A nanobody against the GIY-YIG domain of UvrC

The target is the GIY-YIG domain of UvrABC system protein C from Prochlorococcus marinus: NDPGCYLMKDGEDRLLYVGKSKKLRNRVRSYFRSGNELSPRISLMVRQVADIELIVTDNESEALTLESNLIKSHQPYFNV

The starting binder is a nanobody of 112 residues: EVQLVESGGGLVQAGGSLRLSCVASGIESELTSLAWYRQPPGNERDWVATILRRTTIYADSVKGRFTVSRDNAKNTLYLQMNSLEPEDTATYYCWDYTNEIWGQGTLVTVSS

Modelled complex:
């Protein structure tokens, strides 16, 4: 359960959202487990997710930098 | 119209195994973005596992004991449950994230 970034992808492998976490496995599970209430925007995103990619980093600082770079380069629809 | 129908539930002794099926009609592509949930008696539904195109994600309570698989030719999602414990007693449901549809559930009872 490592720090890093998670990349949410649709059925055509397009990047929907990039997030970072200290504990990747826990964060990814929170989108899918019962009892977790999601905002309407996040719920709409989850309905489109077909796959998730995880990129493990050595620490939180690297995760933050990676997240920023991925957002800049891909401008995923669900990142603000 | 998408419909999900679970089957395979029953009574099993602790330590035993059981395989559940969820037949998904109305889905024209490969099965993905589907989940198993369970509702223990008197409790809320709990997430069990989610299957995506290349990834399957499990709740900690079932990891290593439960396995999700699919057979796209039969439009069927499976849940293989091994090393069952009384705490696994619940009605098991499949869920489609895309269409937001629940199945009707299948009851699993694990006796000690």
């Amino acid at each position: 359960n490592d720090p890093g970034c998670y990349l949410m992808k649709d059925g055509e492998d397009r990047l929907l959202y990039v997030g970072k976490s200290k504990k990747l496995r826990n964060r990814v599970r929170s989108y899918f487990r019962s009892g977790n209430e999601l905002s309407p925007r996040i719920s709409l995103m989850v309905r489109q997710v077909a796959d998730i990619e995880l990129i493990v980093t050595d620490n939180e600082s690297e995760a933050l930098t990676l997240e920023s770079n991925l957002i800049k380069s891909h401008q995923p629809y669900f990142n603000v | 119209e998408v419909q999900l129908v679970e089957s395979g539930g029953g009574l099993v002794q602790a330590g035993g195994s059981l395989r559940l099926s969820c037949v998904a009609s109305g889905i024209e592509s490969e099965l993905t973005s589907l989940a198993w949930y369970r509702q223990p008696p008197g409790n809320e539904r709990d997430w069990v596992a989610t299957i995506l195109r290349r990834t399957t994600i499990y709740a900690d309570s079932v990891k290593g004991r439960f396995t999700v698989s699919r057979d796209n030719a039969k439009n069927t999602l499976y849940l293989q449950m091994n090393s069952l414990e009384p705490e696994d007693t619940a009605t098991y449901y499949c869920w489609d994230y895309t269409n937001e549809i629940w199945g009707q559930g299948t009851l699993v009872t694990v006796s000690s």

The site has three parts. Target V28 and F32 offer a nonpolar patch beside the basic R29 and R33. Target V46, R47, V49 and A50 present backbone groups for hydrogen bonding where a helix gives way to a strand. That strand continues through target D51 and I52, near a loop bearing target G11 and D13. The nanobody covers this surface with its three CDR loops and part of its framework.

All structures and binding effects described here are computed, not measured. Numbering is sequential along each chain and follows no antibody scheme. Target residues are labelled as such, and all others belong to the binder. Each mutant is made from and compared with the baseline, the best design up to that point.

1. R53F changes a CDR2 arginine that forms a salt bridge with target D13 and hydrogen bonds with the backbone of target G11 and A50. Predicted affinity falls sharply, and the starting design remains the baseline. The mutant cannot be placed reliably on the target, so its contacts are unknown. A phenyl ring may fit poorly here, and it cannot replace the polar bonds of the arginine side chain.

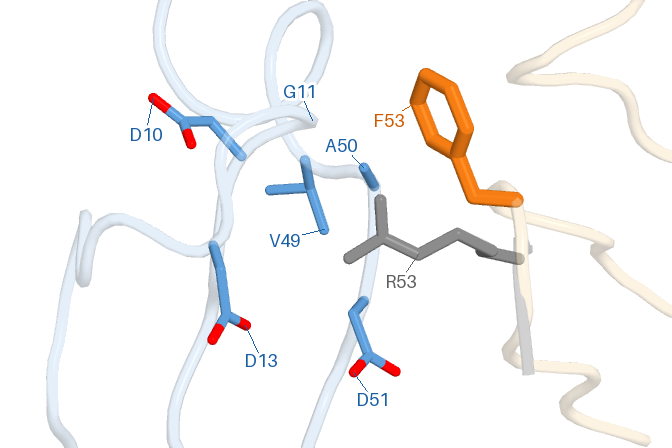
R53F near target G11, D13 and A50, with the old side chain gray, the new one orange and target residues blue. Dashes in these pictures mark polar contacts in a single prediction; some don't hold up in repeat predictions, and the text doesn't count them.

2. L52K and T98Q change a CDR2 leucine lying against target A50, D51 and I52, and a CDR3 threonine whose backbone bonds to target R47. Modelled binding trails the baseline by far, and both changes are dropped. No dependable arrangement of the complex emerges. Burying a charge in place of leucine is a plausible cause, although the effect of T98Q cannot be separated.

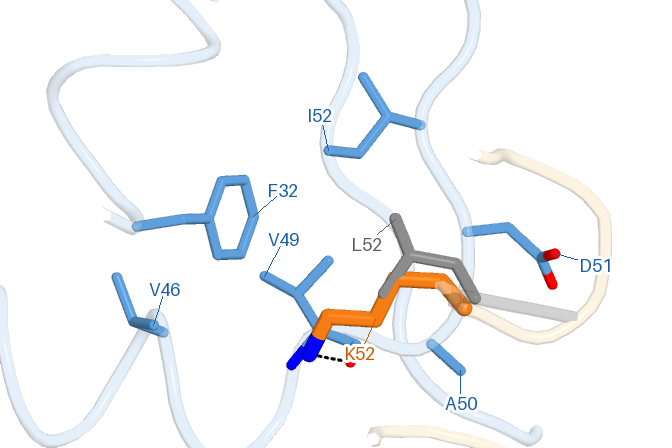
L52K among target F32, V49, A50, D51 and I52.

3. T56S changes a CDR2 residue with no lasting contact, and Y97R a CDR3 tyrosine that rests on target F32 and bonds to its backbone. Once both are made, the predicted interaction is strengthened, and the mutant becomes the baseline. S56 makes no regular contact, while R97 lies along target F32, V46 and R47 and bonds to the backbone of target V46 and V49. Elsewhere T32, D46 and I57 gain contacts, and S33 and Y37 lose hydrogen bonds. The reach and donor groups of arginine offer the likelier explanation, but neither change is tested alone.

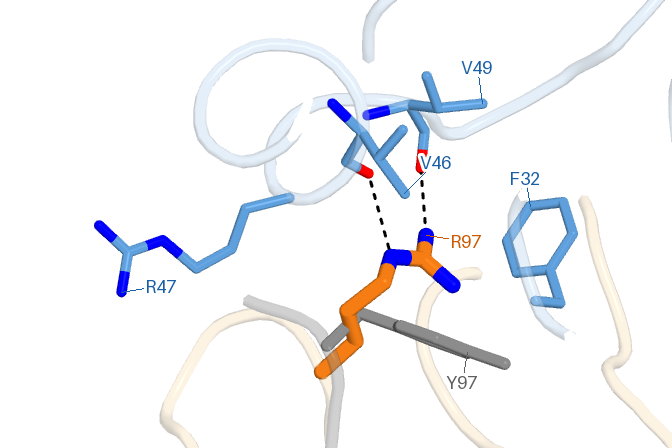
Y97R beside target F32, V46, R47 and V49.

4. S33N changes a CDR1 serine that now has no persistent contact. The computed verdict is stabilizing for binding, and the change is carried forward. N33 touches target V49 and takes over from R97 the hydrogen bonds to the backbone of target V46 and V49, while T32 gains one to the backbone of target A50. The amide appears to have the length and geometry to reach groups that serine misses.

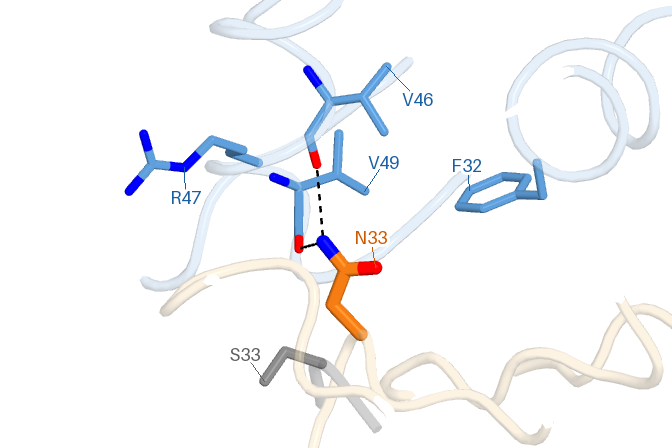
S33N with target F32, V46, R47 and V49.

5. I57V shortens a CDR2 isoleucine that leans on target R29 and F32. The change counts as neutral for predicted binding, and the baseline keeps I57. Valine holds the contact with target R29 but loses target F32, which suggests that this particular contact of isoleucine contributes little.

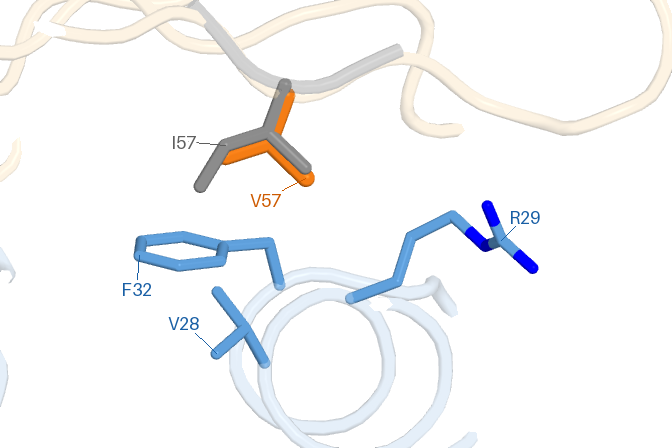
I57V facing target V28, R29 and F32.

6. I57D changes the same isoleucine, and E100D shortens a CDR3 glutamate that forms a salt bridge with target R47. Computed affinity decreases greatly, and the baseline stands. D57 pairs with target R29, but D100 only grazes target R47, and the hydrogen bonds from T32 to target A50 and from R54 to target D51 disappear. The new salt bridge apparently cannot repay these losses and the cost of a charge beside a nonpolar patch.

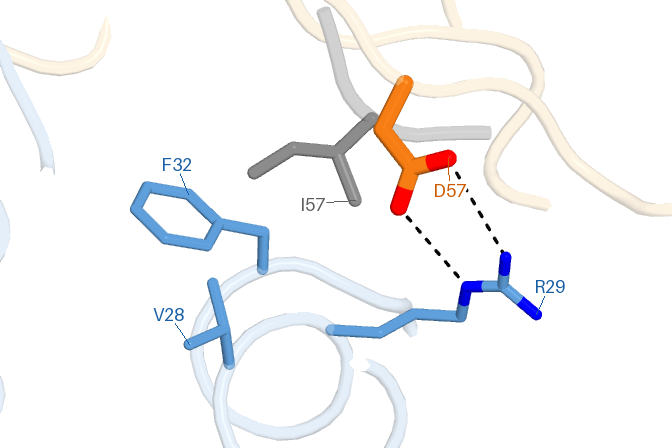
I57D alongside target V28, R29 and F32.

7. L52M changes the leucine that contacts target A50, D51 and I52. Predicted binding falls far behind the baseline, so leucine stays. Methionine keeps those neighbours and adds target F32 and V49, and Y37 regains its bond to the backbone of target F32. The contacts do not explain the loss, though the longer, more flexible chain may fit only with strain.

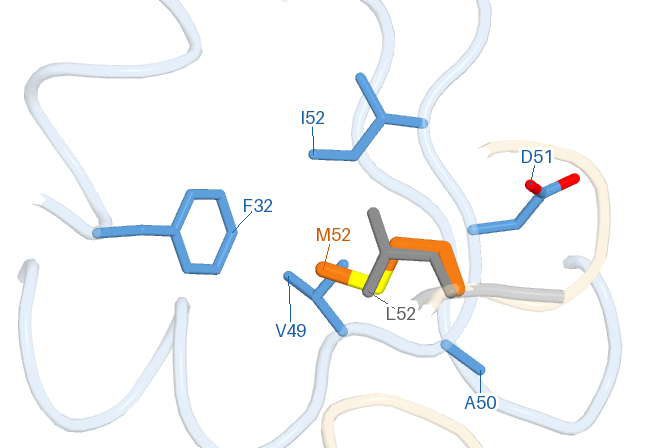
L52M among target F32, V49, A50, D51 and I52.

8. T32L changes the CDR1 threonine bonded to the backbone of target A50, and I57L the isoleucine on target R29 and F32. With both in place the modelled interaction is undermined, and the pair is set aside. L32 still touches target A50 but has no hydroxyl to bond with it, while L57 meets target V28 and F32. The missing hydrogen bond is a reasonable suspect, although either change could contribute.

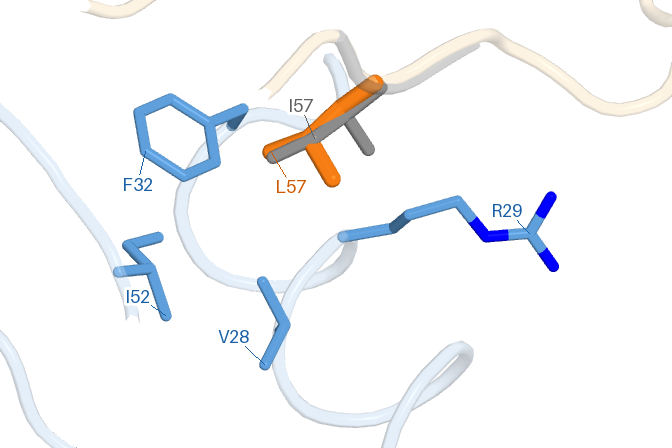
I57L with target V28, R29, F32 and I52.

9. T55L changes a CDR2 threonine that only brushes target D51 and I52, and I57L again replaces the isoleucine on target R29 and F32. The pair is a predicted winner for binding and becomes the baseline. L55 settles against target I52, and L57 spans target V28, R29 and F32. L52 meanwhile exchanges target D51 for target V49. Fuller coverage of nonpolar surface probably explains the gain. Since mutant 8 shares I57L, the accompanying change accounts for the difference between the two.

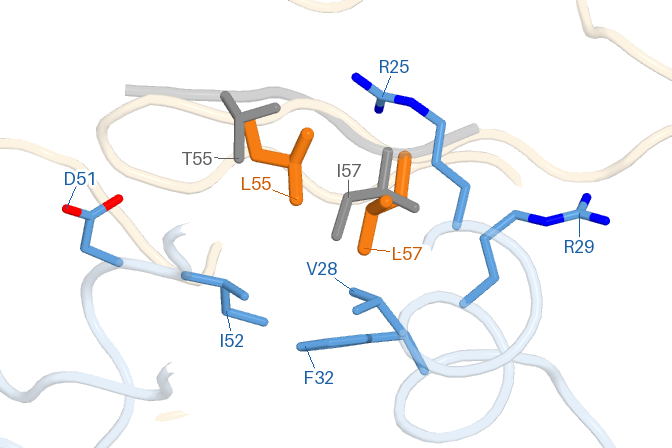
T55L and I57L near target V28, R29, F32, D51 and I52.

10. T50I changes a CDR2 threonine resting on target F32, and E100A the glutamate paired with target R47. Predicted affinity drops steeply, and neither change is kept. I50 still meets target F32, whereas A100 has no regular partner. T32 and N33 lose their hydrogen bonds to the target backbone, though R97 gains one to target V49. Extra bulk at position 50 might displace CDR1, but this mutant cannot distinguish that from the effect of E100A.

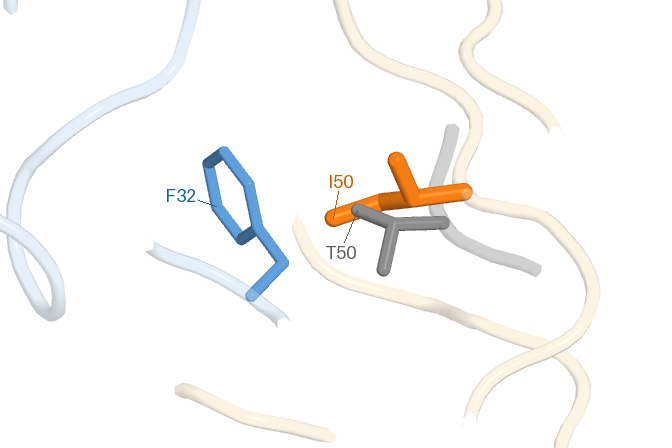
T50I next to target F32.

11. R53L changes an arginine that now bonds to the backbone of target G11 and A50 and touches target D51, without its original bridge to target D13. E100W replaces the partner of target R47. Modelled binding resembles that of the baseline, which is retained. L53 loses target G11 but keeps the other contacts, including the backbone-to-backbone bond with target A50, and W100 lies against target R47. Neither charge seems essential in this setting.

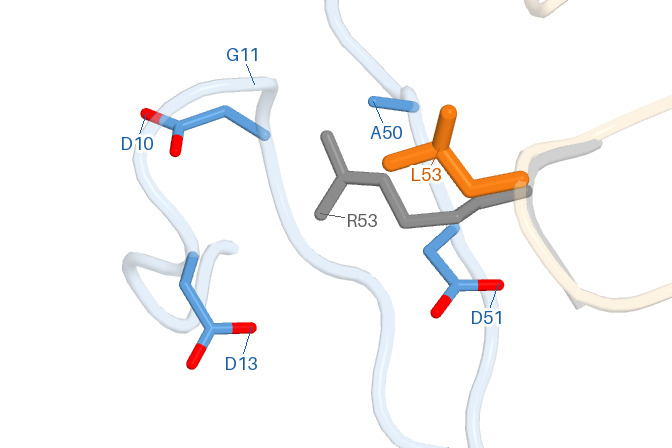
R53L beside target G11, D13, A50 and D51.

12. N33Q lengthens the asparagine that bonds to the backbone of target V46 and V49. Once it is made, the computed interaction weakens, and N33 stays. Glutamine bonds to the same residues, but T32 loses its hydrogen bond to target A50 and R54 its backbone bond to target D51. Accommodating the extra methylene probably shifts the neighbouring parts of the interface.

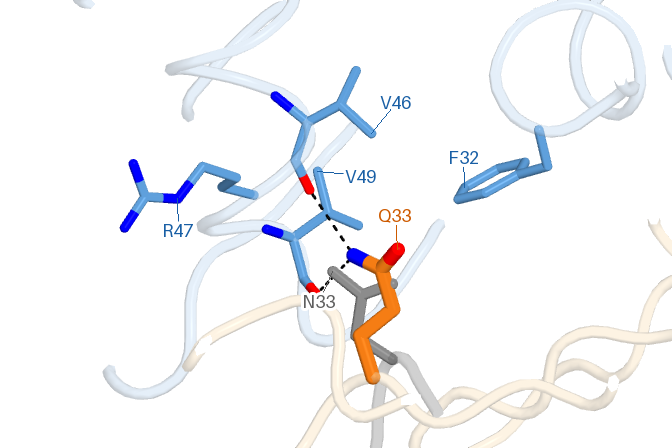
N33Q with target F32, V46, R47 and V49.

13. R54W changes a CDR2 arginine that pairs with target D51 but sits near the like charge of target K9. A59E changes a CDR2 alanine in marginal contact with target R29. The predicted verdict is neutral, and the baseline is unchanged. W54 touches target D51 without polar bonds, E59 forms a salt bridge with target R33, and L55 leaves target I52. The new bridge and the relief of repulsion may offset the losses.

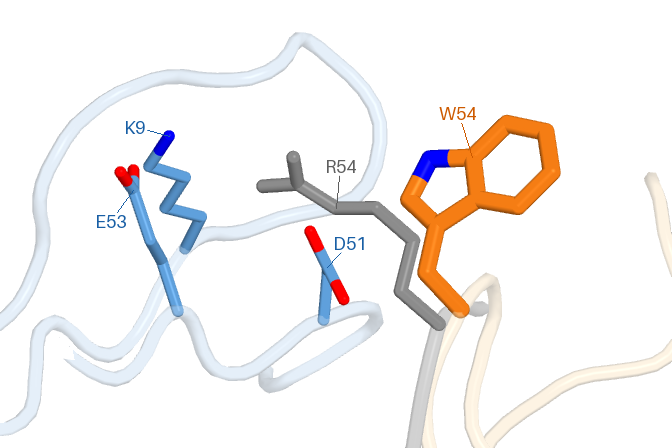
R54W near target K9, D51 and E53.

14. L57R changes the leucine covering target V28, R29 and F32, and E100D shortens the partner of target R47. The pair is a heavy loser for predicted binding and is discarded. R57 abandons the patch and approaches target R25, another positive charge, while Y58 loses its backbone bond to target R29. Neither D100 nor R97 holds target R47. Lost packing and repulsion are likely causes, though E100D may share the blame.

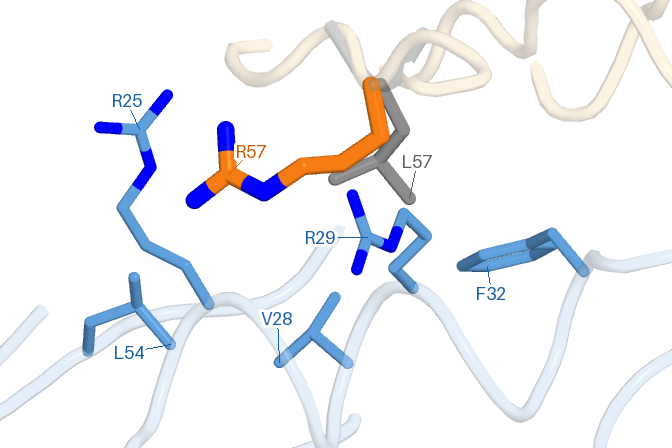
L57R with target R25, V28, R29 and F32.

15. N33S changes the asparagine bonded to target V46 and V49, and R54K the arginine paired with target D51. Modelled affinity decreases, and the baseline holds. S33 merely skims target F32 and V49, and K54 touches target D51 with neither salt bridge nor hydrogen bond. T32 and T98 also lose hydrogen bonds. The result agrees with mutant 4, where serine appears too short, and leaves the share of R54K uncertain.

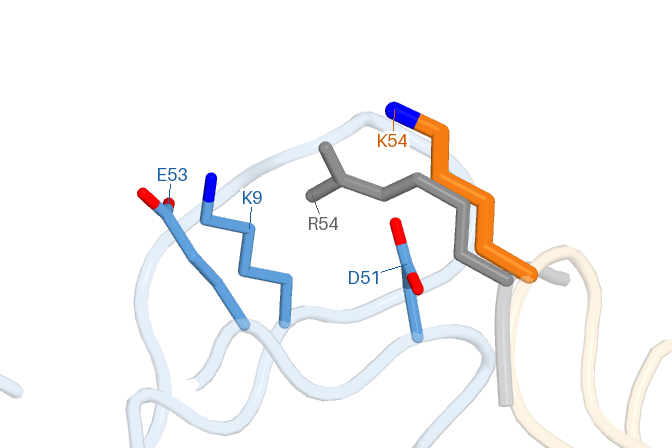
R54K near target K9, D51 and E53.

16. R53T changes the arginine contacting target G11, A50 and D51, and E100H the glutamate bridged to target R47. Computed binding trails the baseline, and both changes are dropped. T53 keeps the backbone bond to target A50 and adds another from its side chain, but loses target G11. H100 scarcely reaches target R47, and L55 slips off target I52. Reduced packing may explain why this pair fares worse than the leucine and tryptophan of mutant 11.

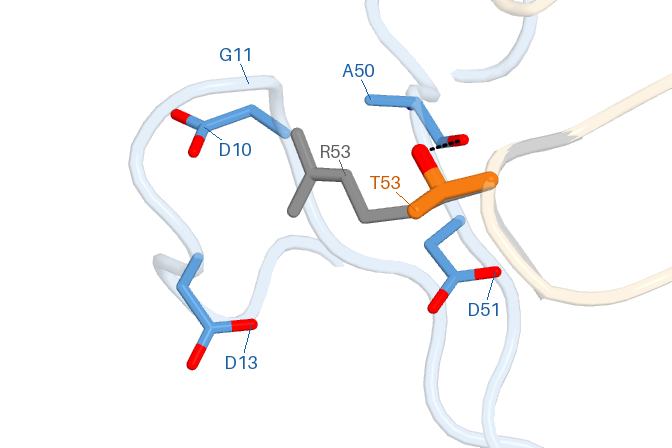
R53T beside target G11, D13, A50 and D51.

17. E100G removes the side chain that lies against target R47 and pairs with its charge. The predicted interaction is preserved, and the baseline keeps E100. Glycine makes no sustained contact, while framework D46 gains a hydrogen bond to target S34. The salt bridge thus seems dispensable, perhaps because water competes for it. This casts suspicion on the companion changes in the weaker mutants involving position 100, without proving every replacement there harmless.

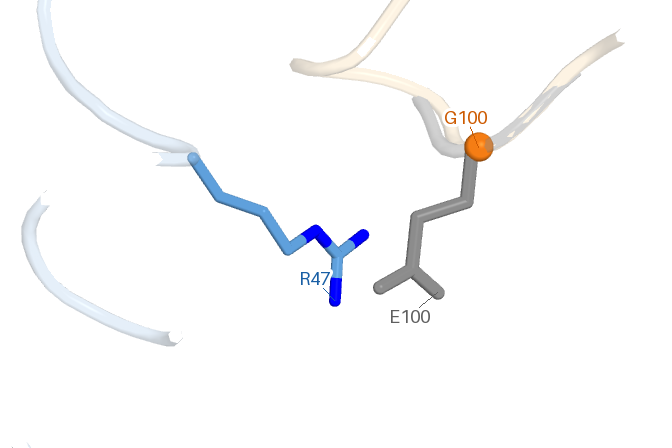
E100G next to target R47.

18. L52M changes the leucine now touching target V49 and I52, and R97S the arginine lying along target V46 and R47. The computed verdict is strongly destabilizing, and neither is kept. M52 contacts target F32, A50 and I52, and S97 bonds to the backbone of target R47, but T32 and T98 lose their hydrogen bonds. L52M is already costly alone in mutant 7, so the effect of R97S remains unresolved.

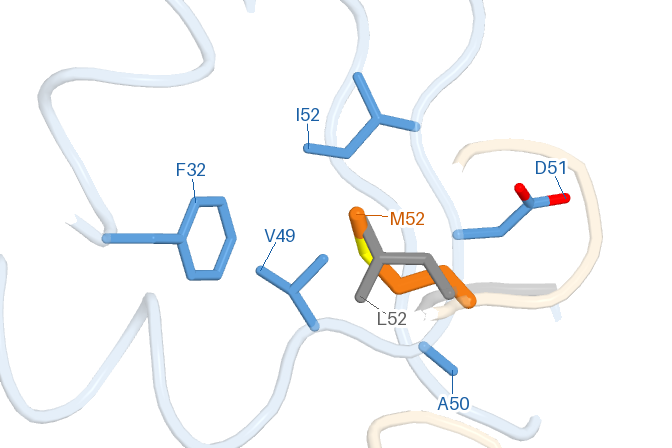
L52M with target F32, V49, A50, D51 and I52.

The best design overall is mutant 9, which carries S33N, T55L, T56S, I57L and Y97R and is predicted to bind far better than the starting nanobody: EVQLVESGGGLVQAGGSLRLSCVASGIESELTNLAWYRQPPGNERDWVATILRRLSLYADSVKGRFTVSRDNAKNTLYLQMNSLEPEDTATYYCWDRTNEIWGQGTLVTVSS

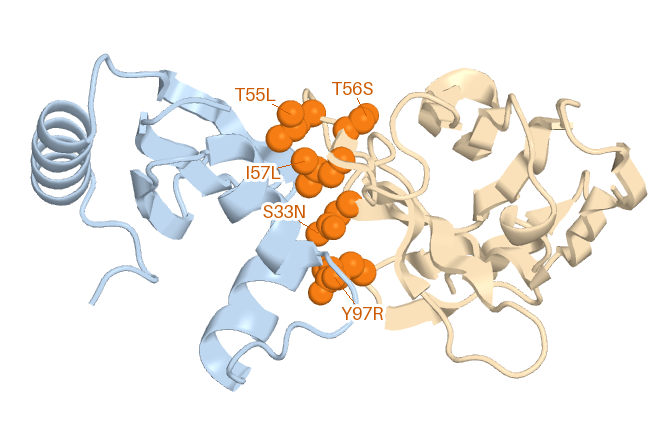
The final complex, with the target pale blue, the binder pale orange and the side chains that differ from the start as orange spheres.

The predictions favor a binder that meets the exposed backbone of the target at just the right distance. N33 bonds to target V46 and V49, T32 and the backbone of R53 to target A50, and T98 to target R47, with R97 lying alongside. Position 33 does best with asparagine, serine being apparently too short and glutamine too long. Loss of the T32 hydrogen bond recurs in many mutants with weaker predicted binding.

They also favor leucines on the nonpolar surface: L52 against target V49 and I52, L55 against target I52, and L57 across target V28, R29 and F32, with W47 and T50 also covering target F32. Shape matters at position 52, where methionine makes more contacts yet is computed to bind much less well. The evidence for L55, L57 and R97 comes only from paired changes.

Several charged positions look more forgiving. Predicted binding survives glycine at 100 and, in pairs, leucine at 53 or tryptophan at 54. The choices to avoid are methionine at 52, phenylalanine at 53 and a different length at 33, and, on the evidence of pairs alone, a charge at 52 or 57 and a bulkier nonpolar residue at 32 or 50. On this target, the predictions favor well-matched backbone hydrogen bonds and close nonpolar fit over additional salt bridges.